Reading side-chain swaps in a nanobody against an ArsR/SmtB regulator

The target is a metalloregulator of the ArsR/SmtB transcription factor family, from Actinomycetota. The site is mostly helical, with a few loop residues, and mixes charged and nonpolar side chains.

Target sequence: MMPHNARPVHEAKAVLFRVLGHPARVRILEILADGEQSVGALQAALGLDSSGTSQHLAALRRVGVVESRRAGTSVFYRVDDPRVFDLLSAGRDIIGRRLTTEQSMLVDLRN

Starting nanobody: QVQLVESGGGLVQAGGSLRLSCAASGRTSSIRAMGWFRRAPGKEREFVATIGWLSGIPFYTDSVKGRFTISRDHAKNTVSLQMNSLRPEDTAVYYCAAATRTSNPRLLETYQYWGQGTRVTVSA

The two are predicted to dock like this:
Amino acid sequence: MMPHNARPVHEAKAVLFRVLGHPARVRILEILADGEQSVGALQAALGLDSSGTSQHLAALRRVGVVESRRAGTSVFYRVDDPRVFDLLSAGRDIIGRRLTTEQSMLVDLRN
Amino acid sequence: QVQLVESGGGLVQAGGSLRLSCAASGRTSSIRAMGWFRRAPGKEREFVATIGWLSGIPFYTDSVKGRFTISRDHAKNTVSLQMNSLRPEDTAVYYCAAATRTSNPRLLETYQYWGQGTRVTVSA
């Protein structure tokens, strides 16, 4: 649960990262970078059943990364703080730098 | 700032194919969508195709569905548009565009950064 008045910031960050550290939750956030989405649209895009999708969305909501609203019989989810997308992009860049370094080292070994 | 450089335009006969490419440089970590708009002679710029940068989900205008394919390459910070079964009405200057915020992907106002354009001419 984030944040707590008495909790150190590094522990609160760890809770956030633990929640984000699931492939389905990362994918949900990637899709929400395109804007607000219904639960049905997220379910279809993920290829998950409704209970699995709802559990991931609930976990993200508990840490404040996503928010929901109702419109008729549909529930929609969105990200209000776009800094979560900066975090995802930073992760991609770190992964990409590592892969490039490994490829460069392999080329040097062959030469 | 984000700079966009298009390539791949040219002259092609109807029924032919072209592949457009757009390389992004600068502060690319803030990119949320990239895509293509076009301006035919005597017309305003119109939406062609866009792709969510993180999601990879594409959107197309109806007239190009099934003929054009947009794709992204995160490692090269490029977006490409494979244009098959080209028709004379596809003749236009094609502009690469990038957005740094989530919004309606079909609207010109969504995109803050633009290339200078690459001409595609489709002859009968």

All structures and binding changes here are computational predictions, not observations. Numbering is sequential along each chain and follows no antibody scheme. Each mutant carries a swap in the binder and is compared with the working design, the best so far.

Problem: In the binder's CDR2 loop, I57 rests against target I31. If you try I57K, what outcome do you anticipate?

Solution: A predicted decline. The mutant has no reliable placement on the target, perhaps because charged lysine is a poor partner for nonpolar I31.

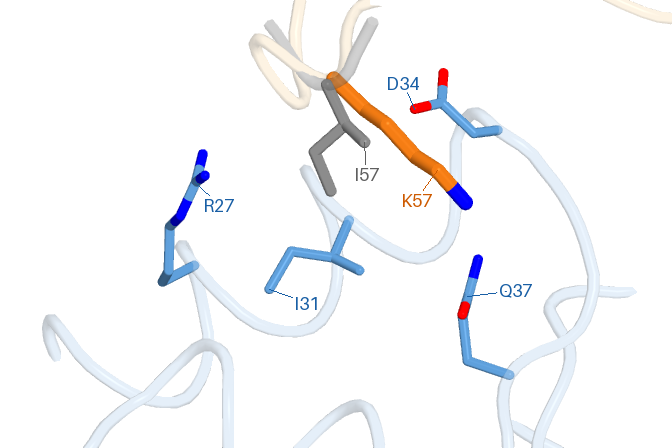
I57K near target R27, I31 and D34, with the old side chain gray, the new one orange and target residues blue. Each close-up shows one of several predicted models, with close polar atoms joined by dashes; a bond that most other predictions lack is treated as absent in the text.

Problem: S55 in CDR2 touches target I31 and hydrogen-bonds to target R27 (a backbone contact) and D34. Is binding worse or better with S55K?

Solution: Far worse, as modelled, and the docking becomes uncertain. Lysine could in principle pair with D34, but is probably too long to replace serine's close-range bonds.

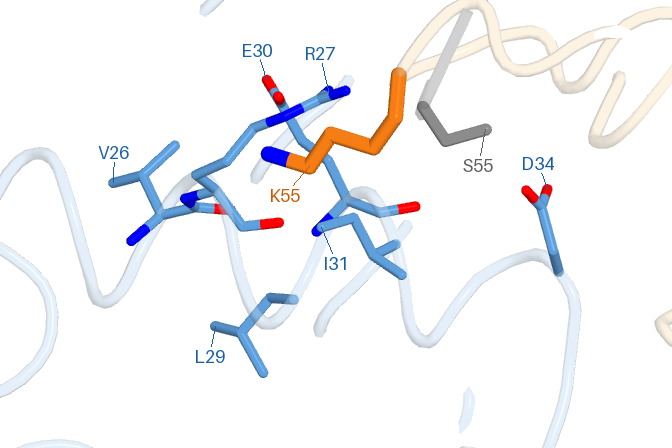
S55K laid onto the working design's pose, near target R27, I31 and D34.

Problem: T102 in CDR3 lies against target A33 and D34. How do you rate T102N?

Solution: Very harmful, most likely. No convincing complex emerges. Asparagine is more polar and lacks threonine's methyl group, so it may pack poorly against A33.

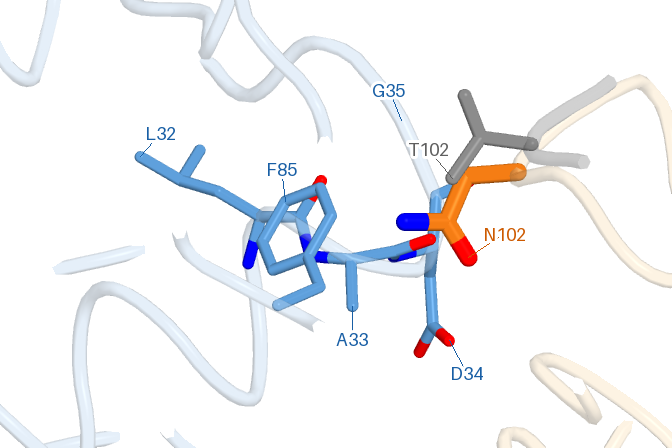
T102N laid onto the working design's pose, near target A33 and D34.

Problem: T102H replaces that same threonine beside target A33 and D34. Is this mutant better, worse or the same?

Solution: Better, by prediction, and it becomes the working design. Histidine contacts target A33, P82 and F85 and hydrogen-bonds to the backbone of target V79. Elsewhere, binder R32 gains a hydrogen bond to target S89, and binder P105 settles against target D34. The ring seems to offer a mix of reach, flat surface and polarity that threonine and asparagine lack.

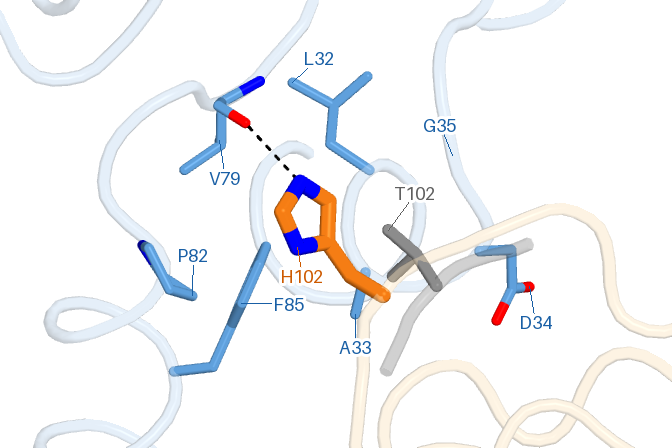
T102H with target A33, D34, V79, P82 and F85.

Problem: R32 in CDR1 leans on target F85, forms a salt bridge with D86 and hydrogen-bonds to S89. Does R32K damage binding?

Solution: It does; predicted binding suffers badly, leaving no dependable pose. Lysine keeps the charge, which suggests that arginine's broad, flat guanidinium group is needed to engage these neighbors together.

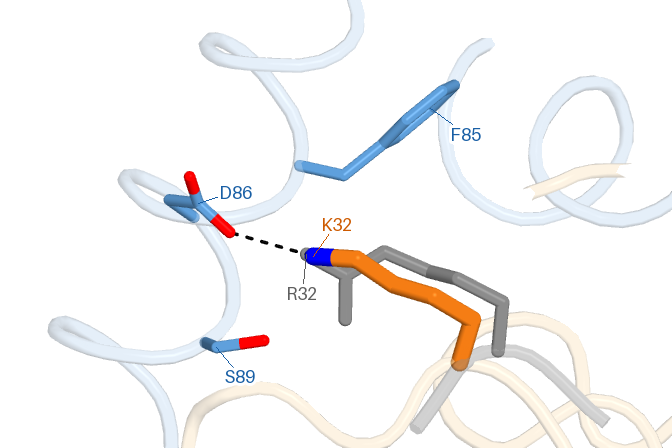
R32K with target F85, D86 and S89.

Problem: I57T changes the CDR2 isoleucine that meets target I31. Is it likely to gain or lose affinity?

Solution: Likely to lose affinity. Threonine gives up the I31 contact and only grazes target R27 and D34. Together with the lysine result, this points to a need for nonpolar surface here.

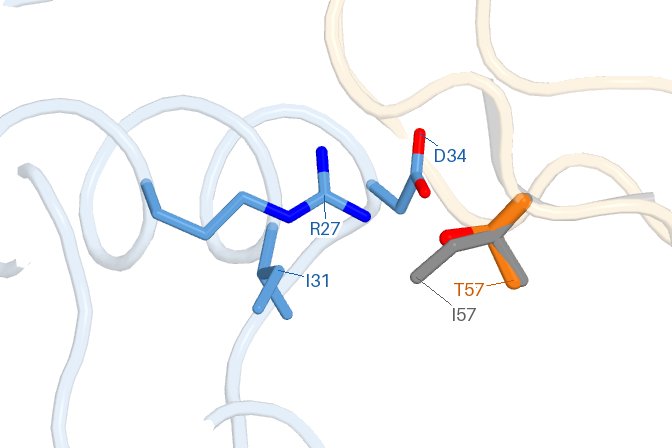
I57T with target R27, I31 and D34.

Problem: S103 in CDR3 just brushes target A33, D34 and G35. What do you expect from S103M?

Solution: A steep predicted decline. The binder can no longer be placed with confidence, a cost that serine's faint contacts do not explain.

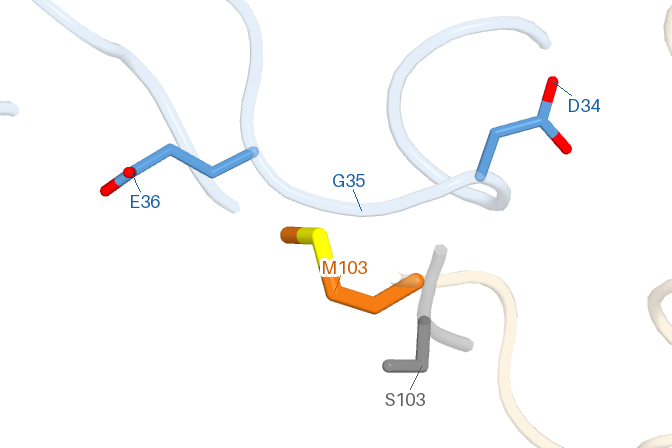
S103M overlaid on the working design's pose, near target D34, G35 and E36.

Problem: L54 in CDR2 nestles against target E30, A33 and F85. Is binding worse or better with L54E?

Solution: Much worse in the prediction, with no trustworthy bound arrangement. Glutamate would bring a negative charge next to E30 and onto the nonpolar A33 and F85, both probably unfavorable.

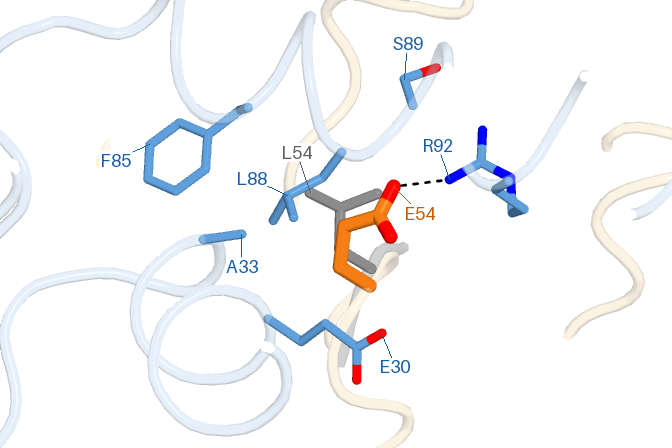
L54E with target E30, A33 and F85.

Problem: G52 in CDR2 makes only glancing contact with target D34. How do you rate G52S?

Solution: Strongly harmful, most likely. The modelled complex is uncertain. There may be no room for a side chain, or the loop may need a backbone shape that glycine adopts more easily.

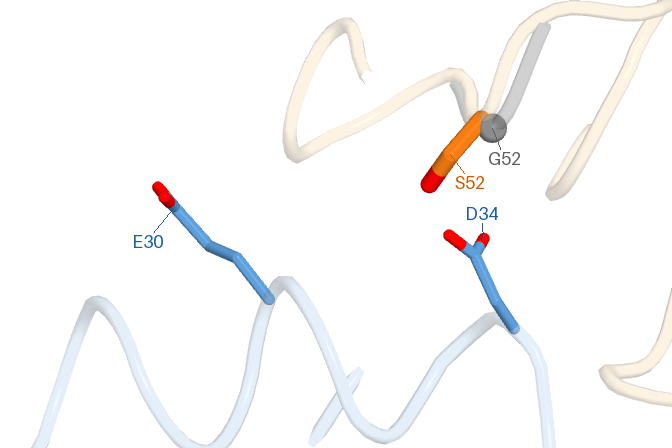
G52S overlaid on the working design's pose, near target E30 and D34.

Problem: F59 in CDR2 sets its ring against target D34. Is F59L better than, worse than or the same as the working design?

Solution: Far worse, as computed, and without a credible pose. Leucine is also hydrophobic, so the ring's shape and reach seem to matter.

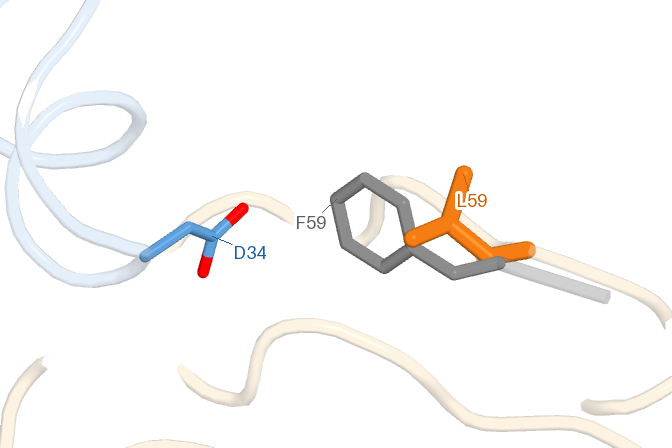
F59L with target D34.

Problem: S103T adds a methyl group to the CDR3 serine that skims target A33, D34 and G35. Does it damage binding?

Solution: It does; modelled binding falls sharply and the placement is unreliable. The hydroxyl survives, so branching beside the backbone may be at fault, although that cannot explain methionine's result.

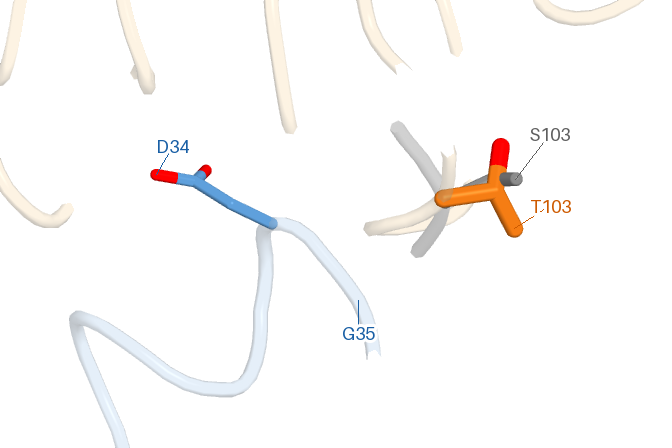
S103T overlaid on the working design's pose, near target D34 and G35.

Problem: F59Y adds a hydroxyl to the CDR2 ring lying against target D34. Is affinity likely to rise or fall?

Solution: Likely to rise, and F59Y joins T102H in the working design. Tyrosine keeps the packing and adds a hydrogen bond to D34. It probably succeeds by preserving the ring that leucine lacks while offering a donor to an acidic residue.

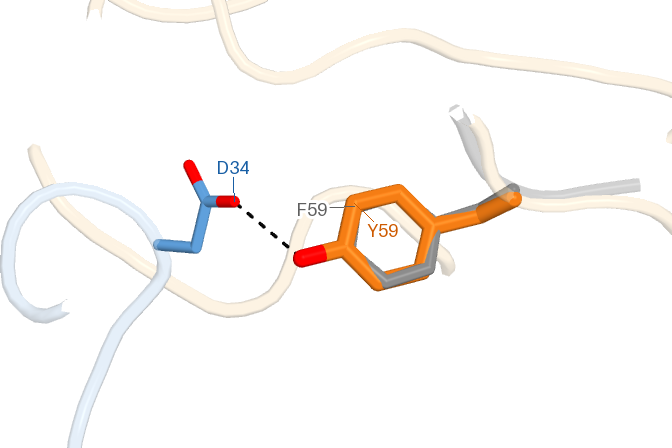
F59Y with target D34.

Problem: G52N puts an amide side chain where the CDR2 glycine grazes target D34. What outcome do you anticipate?

Solution: A large predicted decline, with no well-defined complex. Both serine and asparagine can donate hydrogen bonds, yet both fare badly, suggesting that space or backbone geometry matters more here.

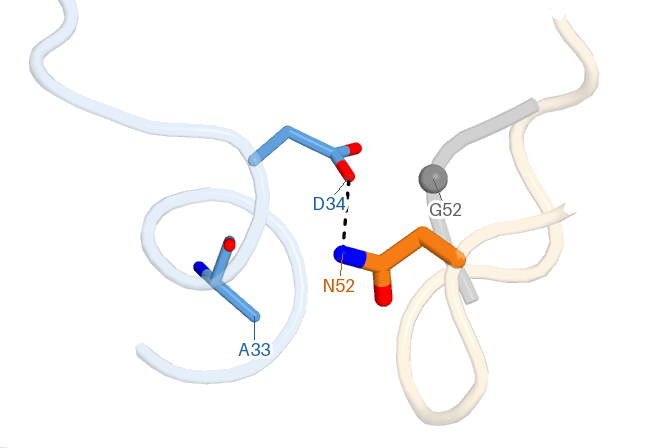
G52N with target A33 and D34.

Problem: Binder S103 still sits lightly by target A33, D34 and G35. Is binding worse or better with S103R?

Solution: Neither; predicted binding is about unchanged, and serine stays. Arginine makes the same faint contacts, with no salt bridge to D34. Size alone therefore seems not to explain the methionine and threonine results, though those mutants lack F59Y.

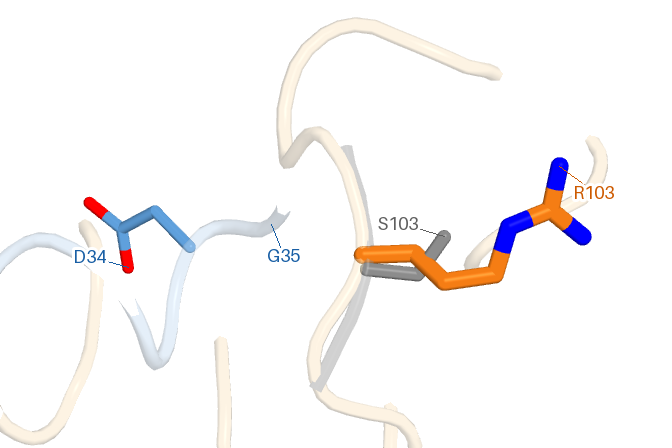
S103R with target D34 and G35.

Problem: S103G removes the CDR3 side chain bordering target A33, D34 and G35. How do you rate it?

Solution: Beneficial, most likely, and it enters the working design. Glycine's backbone hydrogen-bonds to the backbone of target A33. Its conformational freedom may let the loop turn into a position that the other residues tried do not favor.

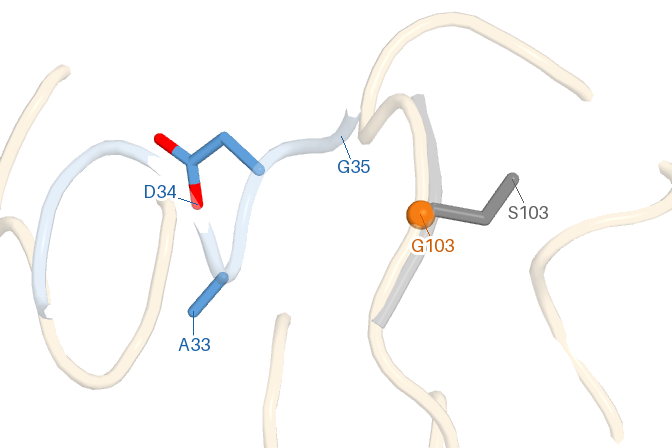
S103G with target A33, D34 and G35.

Problem: L54V shortens the CDR2 leucine that contacts target E30, A33 and F85. Is the mutant better, worse or the same?

Solution: Far worse, by prediction. Valine keeps E30 but loses A33 and F85. The hydrogen bonds from binder R32 to target S89 and from binder H102 to target V79 also disappear. Binder R72 no longer sits near the like-charged target R92, but any relief is apparently too small. Leucine's length probably helps seat the surrounding interface.

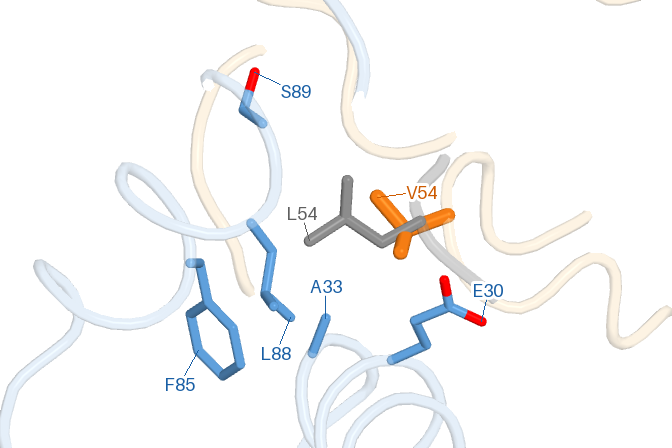
L54V with target E30, A33, F85 and S89.

The best design overall is F59Y+T102H+S103G, predicted to bind far better than the starting nanobody.

Final sequence: QVQLVESGGGLVQAGGSLRLSCAASGRTSSIRAMGWFRRAPGKEREFVATIGWLSGIPYYTDSVKGRFTISRDHAKNTVSLQMNSLRPEDTAVYYCAAATRHGNPRLLETYQYWGQGTRVTVSA

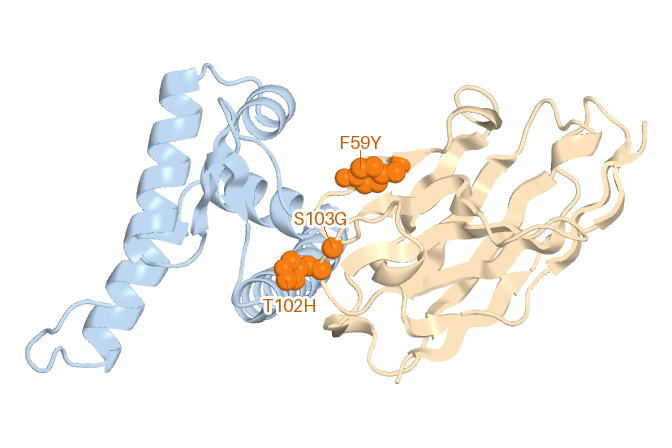
The whole final complex, with the target pale blue, the binder pale orange and side chains that differ from the start as orange spheres.

The predictions favor a binder that covers the target's nonpolar A33 and F85 and bonds to the polar groups around them. That calls for a nonpolar side chain with leucine's reach at binder position 54, histidine at 102 to meet the target's V79 backbone, and arginine at 32 to engage target F85, D86 and S89. Binder I57 supplies a hydrophobic partner for target I31. Framework H74 packs against and hydrogen-bonds to target R92, though no mutant tests its importance.

Target D34 is the other focus, with hydrogen bonds from the binder's small S55 and aromatic Y59 and packing from its P105. Nearby, glycine is the favored residue at binder positions 52 and 103.

The predictions argue against lysine at 55 or 57, glutamate at 54, added side chains at 52, and more polar replacements such as threonine at 57 or asparagine at 102. They also warn against trusting a swap because it looks conservative: R32K, L54V, F59L and S103T each keep the general chemistry, and each carries a large predicted cost.